# Mutating a minibinder against a DUF2147 domain-containing protein

Target, a DUF2147 domain-containing protein: MGLTVNKIRNFCFLFVLTLGCTLGNGAAAETTDWMSGNDAFARADKLRSFGMIVTRMECKDSGQRSLDVGSALVRMHYTRNTKMLDWVIDGWNHLEGNKEYWAERGYRLASYTLFVRKVSGLKLYCTVFYK

Starting minibinder: MKLEFVKRLYAYNSKEKAKAVLEIYKKSENEYLLKLFIYRGKPKRPELFDATKKNLKAVIKEILELKGYKIYQ

Predicted structure:
């Protein structure tokens, strides 16, 4: 008649050990795969719609010749937006100019990364702002 | 830090039918600030770029050519 208490306890014990290891290693932060900069803003909108917040956006030169959003490959680190902050990603452009633009809108810089265009040595910044 | 105006370049993008002005400022002995004004429809804030003395010409070439602008002075 049904499961024994010992089998249930042994299964739960293994589950608890596995779950405990996952909880210990699986705290808040997650990271996306690398994506084209063309996809970055839509992905950020999707993360926002799921109640997430980007904590850091990594970027690197895509090798693409244009200076549009596709000039970078990006990946985003994100976590649950427990503080309900407003946030945006931006770039890849001038750091201080971007800081000024968003400060006028009530945001402050949360994080940034730098990449350098191989052809010219132009420095460009990928940024995250919080409000 | 005071910016020293160096020069202004005029450019045109025939595909976009847009004029652009690139202003070059010296921030210090080895640092430059570039302001790119694109005149297409509503006024927009200039795009800003940093450059060094060594890469200034290459940076100017990249930002204008890769945006489709040709200098006409």
């Amino acid at each position: 008649m049904g499961l024994t208490v010992n089998k249930i306890r042994n299964f739960c014990f293994l589950f608890v050990l596995t779950l405990g290891c996952t909880l210990g290693n699986g705290a808040a932060a997650e990271t996306t795969d690398w994506m084209s900069g063309n996809d970055a803003f839509a992905r950020a909108d999707k993360l926002r719609s799921f109640g997430m917040i980007v904590t850091r956006m990594e970027c690197k030169d895509s090798g693409q010749r244009s200076l549009d959003v596709g000039s970078a490959l990006v990946r985003m680190h994100y976590t649950r937006n427990t503080k309900m902050l407003d946030w945006v990603i931006d770039g890849w452009n001038h750091l201080e100019g971007n800081k000024e633009y968003w400060a006028e809108r009530g945001y402050r810089l949360a994080s940034y990364t730098l990449f350098v265009r191989k052809v010219s040595g132009l420095k460009l910044y990928c940024t995250v702002f919080y409000k | 830090m005071k910016l020293e105006f160096v020069k202004r370049l005029y450019a045109y993008n025939s595909k976009e039918k847009a004029k652009a002005v690139l202003e070059i400022y010296k921030k210090s002995e080895n640092e430059y600030l570039l302001k790119l004004f694109i005149y297409r429809g509503k006024p927009k804030r200039p795009e800003l770029f940093d450059a060094t003395k060594k890469n200034l010409k290459a940076v100017i070439k990249e930002i204008l050519e890769l945006k489709g602008y040709k200098i006409y002075q």

All structures and binding outcomes described here were predicted by computation, and none was measured.

## 1. Asn55Gln/Glu62Asn

In the starting design, the first template, Asn55 hydrogen-bonded to the target backbone at Ser120 and Gly121. Binder Glu62 lay against target Leu67, formed a salt bridge with Arg117 and hydrogen-bonded to Ser120. The variant was predicted to perform far worse than the template. It had no reliable pose; losing the charge that paired with target Arg117 was a plausible cause, though neither mutation was isolated.

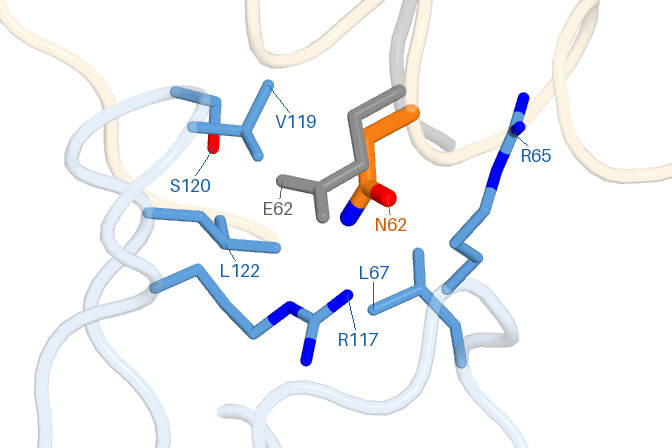
Glu62Asn is overlaid on the template's pose, with the old side chain gray, the new one orange and target residues, including Arg117 and Ser120, blue. Only one of the repeated predictions is pictured each time, with dashes for its possible hydrogen bonds; the text goes by what most predictions agree on, which may be fewer bonds.

## 2. Lys2Tyr/Leu48Ala

The binder's loop residue Lys2 made no lasting target contact, while Leu48, on strand 4, rested against target His94. With both mutations present, the binder's hold was expected to loosen greatly. No dependable complex emerged. Alanine may have been too short to cover the histidine ring.

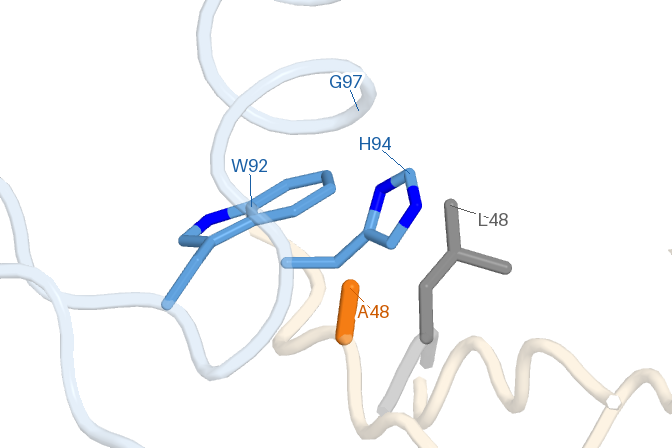
Leu48Ala is shown with target Trp92, His94 and Gly97.

## 3. Leu48Ala/Val59Thr

Binder Leu48 touched target His94, and Val59, on the binder's helix, met target Ser120 and Leu122. The computed effect on affinity was strongly detrimental. The pose was uncertain, but both mutations reduced nonpolar surface at contact positions, which could explain the loss.

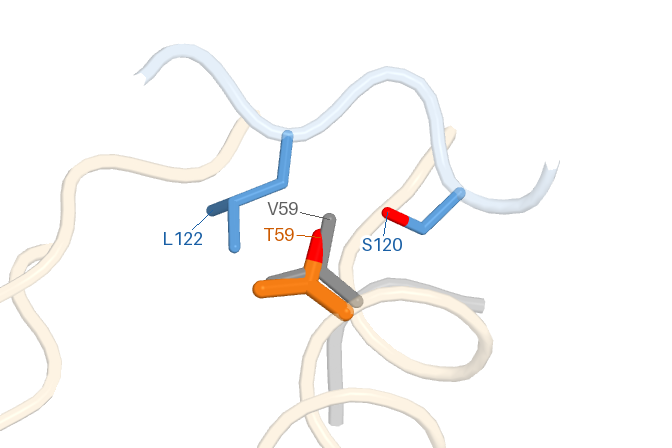
Val59Thr is shown with target Ser120 and Leu122.

## 4. Phe49Tyr/Val59Ala

Binder Phe49, on strand 4, shared target Leu122 with Val59, which also touched target Ser120. These mutations were predicted to be detrimental to binding. Without a trustworthy pose, one could only infer that an added hydroxyl or a shortened side chain suited the target leucine less well.

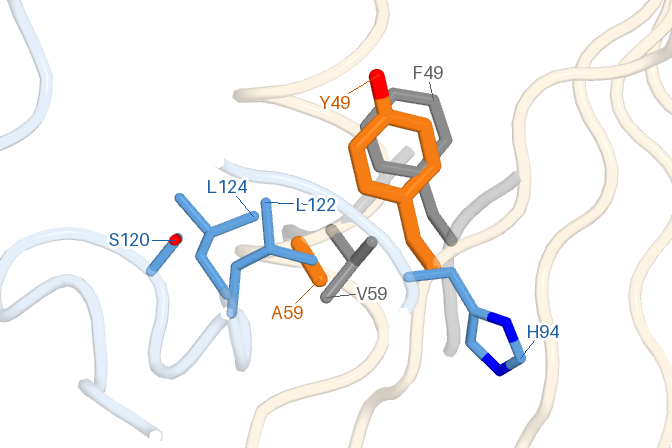
Phe49Tyr/Val59Ala is shown with target His94, Ser120 and Leu122.

## 5. Asn55Asp/Ala58Gly

From a binder loop, Asn55 bonded to the backbone of target Ser120 and Gly121, while the helical Ala58 sat against that serine. With these mutations, the modelled association seemed to deteriorate. The binder could not be placed reliably. Aspartate lacks asparagine's side-chain hydrogen-bond donor and glycine tends to destabilize helices, so either could have contributed.

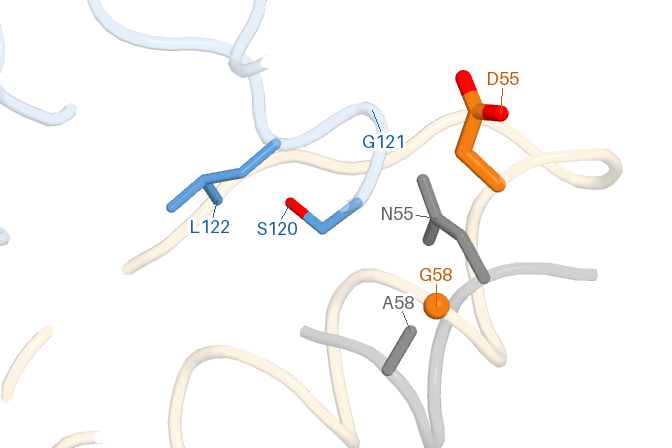
Asn55Asp/Ala58Gly is shown with target Ser120, Gly121 and Leu122.

## 6. Leu66Pro

Leu66, on the binder's helix, lay against the target loop of Arg65, Ser66 and Leu67. The proline form was predicted to outperform the template, and replaced it. Pro66 only grazed target Arg65 and Ser66, while binder Glu62 gained contact with target Val119. Proline often disturbs a helix and may have adjusted the local fit, but the contacts did not clearly explain the gain.

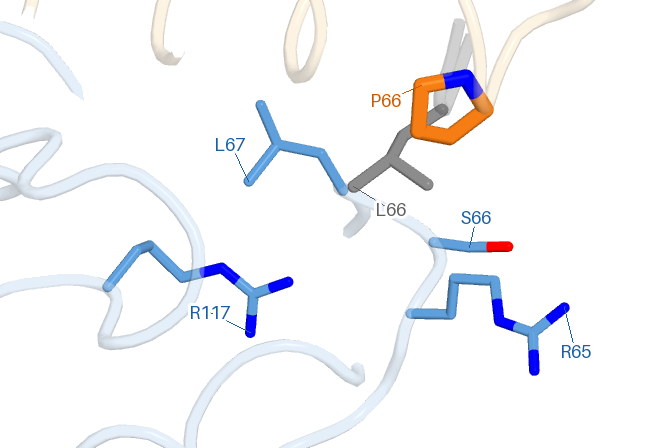
Leu66Pro is shown with target Arg65, Ser66 and Leu67.

## 7. Asn55Ser/Pro66Leu

In this template, Asn55 bonded to the backbone of target Gly121, and Pro66 skimmed target Arg65 and Ser66. With both replaced, the binder's hold was expected to loosen sharply. Leu66 recovered its original contacts, whereas Ser55 scarcely reached target Ser120 and Gly121. Undoing the proline probably cost something, and the missing hydrogen bond may have added to it.

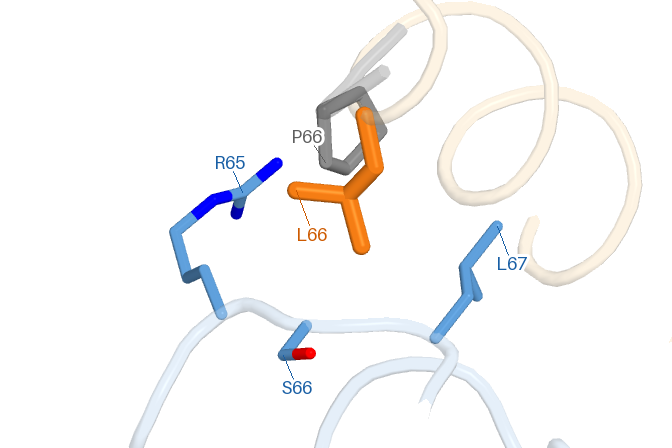
Pro66Leu is shown with target Arg65, Ser66 and Leu67.

## 8. Leu33Tyr/Glu62Phe

Leu33, on binder strand 3, touched target His94. Binder Glu62 bonded to target Arg117 and Ser120 and lay against Leu67 and Val119. The predicted effect on affinity was severely detrimental. No credible pose resulted. Phenylalanine could supply neither of the carboxylate's polar bonds, a likely liability, though the bulkier tyrosine may also have mattered.

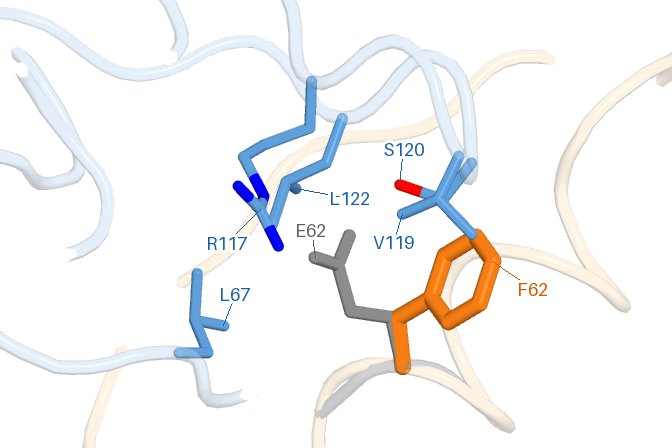
Glu62Phe is overlaid on the template's pose with target Leu67, Arg117 and Ser120.

## 9. Glu62Asp/Lys67Gln

Binder Glu62 paired with target Arg117 and Ser120, while Lys67, further along the helix, brushed target Leu67. These mutations were predicted to benefit binding, and the variant became the template. Asp62 kept the salt bridge and hydrogen bond but no longer touched target Leu67 or Val119. Gln67 made no persistent contact, and binder Phe49 now reached target Leu67. A shorter, less flexible acid may have held the same partners more economically, or removing lysine may have helped near the target's arginines.

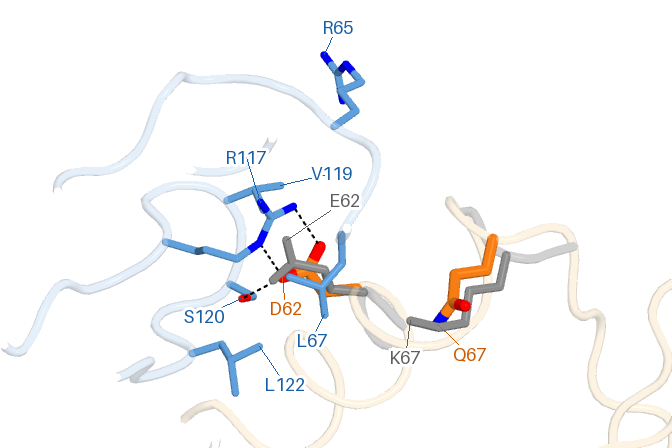
Glu62Asp/Lys67Gln is shown with target Arg65, Leu67, Arg117 and Ser120.

## 10. Ile63Val/Pro66Asp

On the template's helix, Ile63 touched target Leu67, and Pro66 now rested against target Arg65 and Ser66. With these mutations, the modelled association seemed to improve, and both were carried forward. Val63 retained the leucine contact, and Asp66 formed a salt bridge with target Arg65. Binder Gln67 gained a hydrogen bond to that arginine's backbone and contact with target Ser66. These gains plausibly outweighed binder Phe49 leaving target Leu67 and binder Lys61 approaching the like charge of target Arg65.

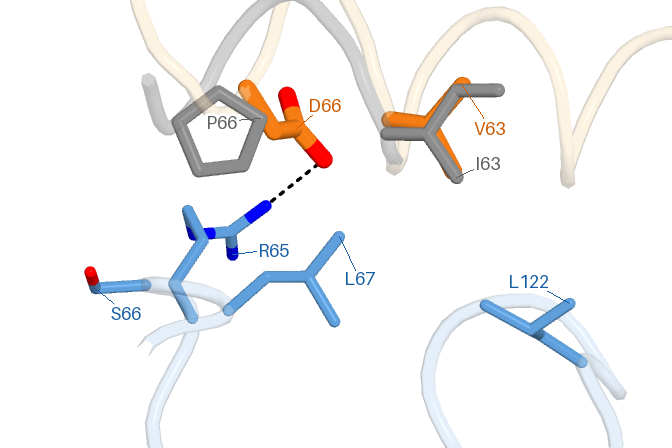
Ile63Val/Pro66Asp is shown with target Arg65, Ser66 and Leu67.

## 11. Phe49Val

The ring of binder Phe49 lay against target Leu122. With valine in its place, the binder's hold was expected to loosen greatly. No reliable pose remained. This single mutation suggested that a small, branched side chain could not span the distance from strand 4 to the target leucine.

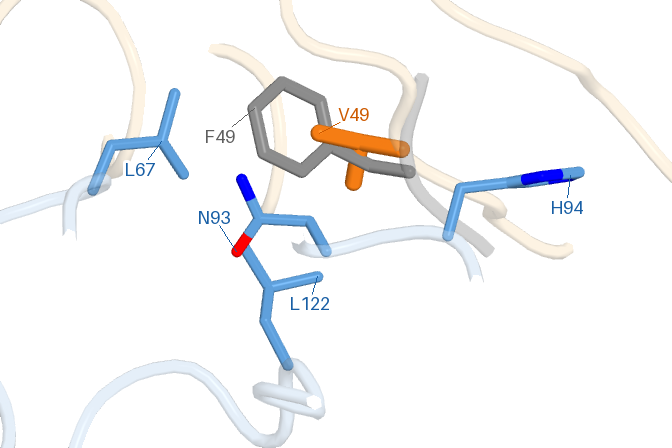
Phe49Val is shown with target Leu67, His94 and Leu122.

## 12. Leu33Thr/Gln67Ile

Binder Leu33 touched target His94. Binder Gln67 hydrogen-bonded to the target backbone at Arg65 and Leu67 and lay against Ser66 and Leu67. The computed effect on affinity was detrimental. Thr33 lost steady contact, and Ile67 kept only the packing against target Leu67, although binder Asp62 gained packing against target Arg117. Either the lost histidine contact or the missing backbone bonds could have been responsible.

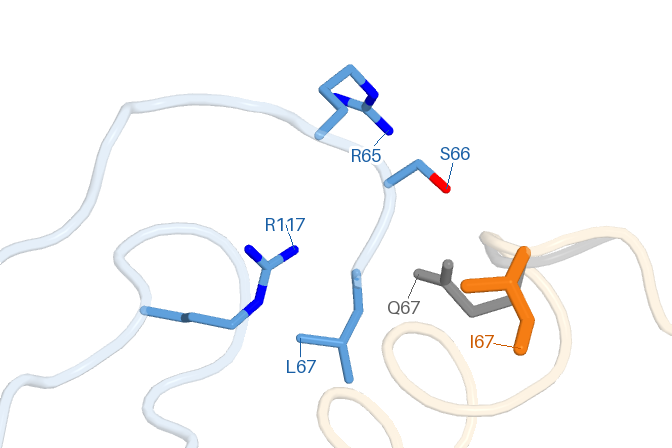
Gln67Ile is shown with target Arg65, Ser66 and Leu67.

## 13. Asp62Leu

Binder Asp62 formed a salt bridge with target Arg117 and a hydrogen bond with Ser120. Leucine here was predicted to be highly detrimental to binding. It touched target Ser120 and Leu122 in a shifted pose, and binder Asn55, Ala58 and Val59 lost their respective contacts with target Gly121, Ser120 and Leu122. Binder Arg45 found target Asp90 and Trp92, and binder Glu47 found target Asn93, without compensating. The acid had apparently anchored the helix.

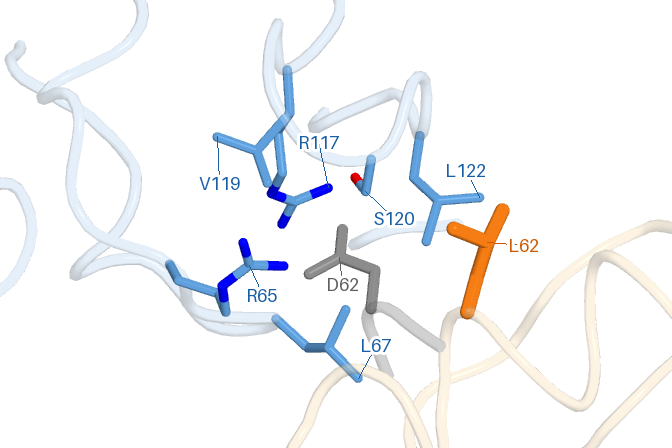
Asp62Leu is shown with target Arg117, Ser120 and Leu122.

## 14. Leu48Phe/Ala58Val

Binder Leu48 and Ala58 rested against target His94 and Ser120, respectively. With both enlarged, the modelled association seemed to deteriorate sharply. Each kept its partner, but binder Asn55 lost its bond to target Gly121. Extra bulk at either position may have disturbed the close approach that this bond required.

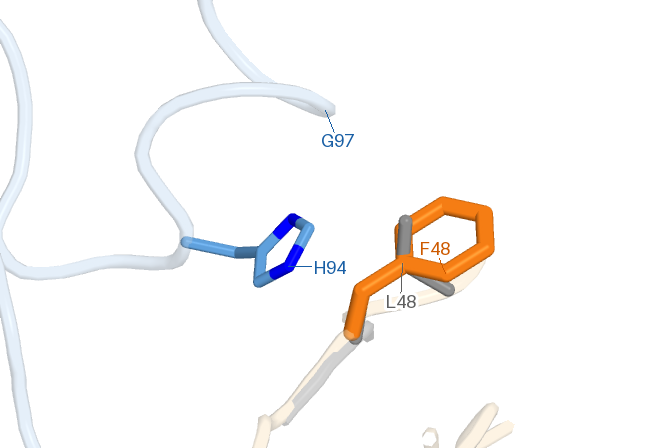
Leu48Phe is shown with target His94 and Gly97.

## 15. Phe49Met/Asp66Ala

Binder Phe49 touched target Leu122, and binder Asp66 paired with target Arg65. The variant was predicted to perform far worse than the template. In a shifted pose, Met49 met target Asn93 and Leu122, while Ala66 hardly reached target Arg65. Binder Asn55 and Gln67 lost target Gly121 and Ser66, respectively, although binder Lys61 escaped the arginine's like charge. Losing the salt bridge, the rigid ring or both probably unseated the binder.

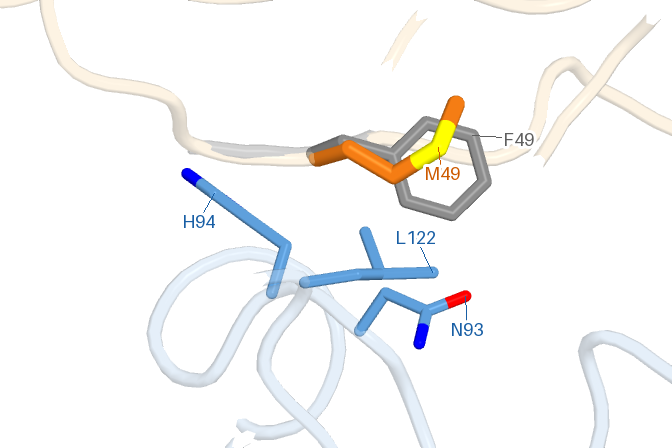
Phe49Met is shown with target Asn93, His94 and Leu122.

## 16. Leu48Ile/Gln67Ser

Binder Leu48 touched target His94, while Gln67 bonded to the target backbone at Arg65 and Leu67. With both mutations present, the binder's hold was expected to loosen markedly. Ile48 kept the histidine contact but binder Leu33 lost it. Ser67 only grazed target Leu67, which binder Phe49 now touched. Serine was probably too short for the backbone bonds, and isoleucine's branching may have altered the fit around the histidine.

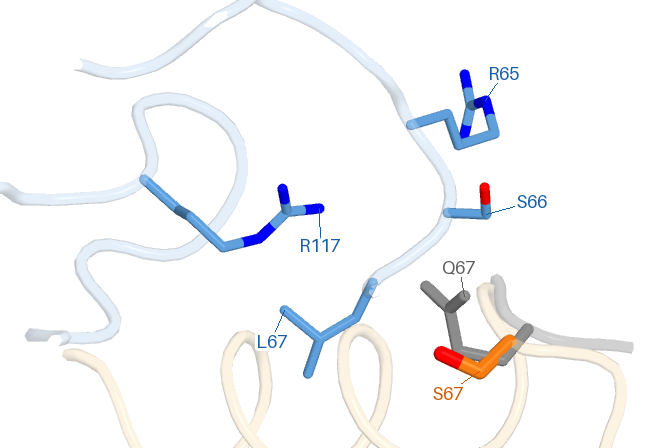
Gln67Ser is shown with target Arg65, Ser66 and Leu67.

## 17. Asn55Gln/Gln67Ala

Both binder amides bonded to the target backbone, Asn55 at Gly121 and Gln67 at Arg65 and Leu67. The predicted effect on affinity was strongly detrimental. Gln55 preserved its bond, but Ala67 had no lasting contact. Binder Arg45, Phe49 and Asp62 gained interactions with target Asn98, Leu67 and Arg117, respectively. The lost glutamine bonds offered the simplest explanation, though a cost from lengthening residue 55 could not be excluded.

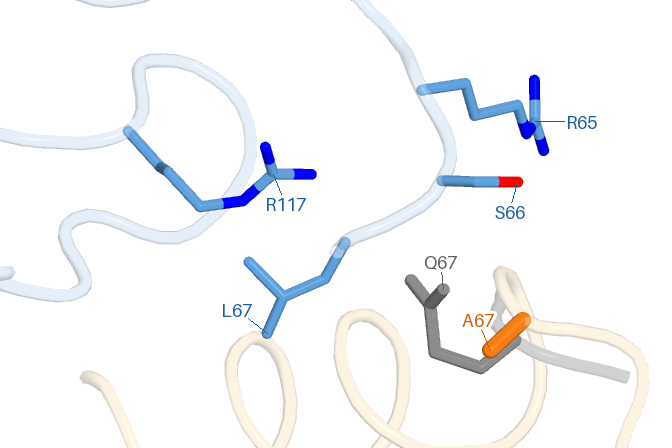
Gln67Ala is shown with target Arg65, Ser66 and Leu67.

## The final design and the target's preferences

Variant 10 was the best overall. It differed from the start by Glu62Asp/Ile63Val/Leu66Asp/Lys67Gln and was predicted to bind far better, with a confidently modelled interface.

Final minibinder: MKLEFVKRLYAYNSKEKAKAVLEIYKKSENEYLLKLFIYRGKPKRPELFDATKKNLKAVIKDVLEDQGYKIYQ

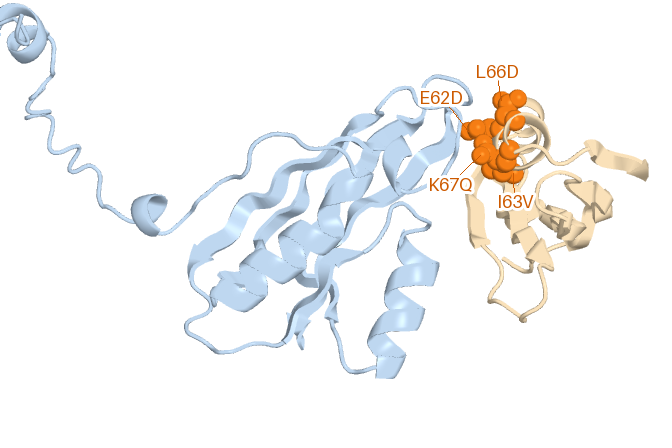
The final complex is shown with the target pale blue, the binder pale orange and the side chains that differ from the start as orange spheres.

The predictions favored a binder helix that met the target's arginines with acids: Asp62 for target Arg117 and Ser120, and Asp66 for target Arg65. They also favored amides that bonded to target backbone, with binder Asn55 reaching target Gly121 and binder Gln67 reaching target Arg65 and Leu67.

The preferred nonpolar contacts were closely sized. Binder Phe49 and Val59 met target Leu122, binder Val63 met target Leu67, binder Leu33 and Leu48 lay against target His94, and the binder's small Ala58 sat against target Ser120. Binder Asp50 also hydrogen-bonded to that histidine but was never varied.

Single mutations gave the clearest warnings, against a nonpolar residue at binder position 62 and a small one at 49. Paired mutations suggested also avoiding replacement of the two amides, loss of the acid at 66, and changes in size, shape or polarity at 33, 48, 58 and 59.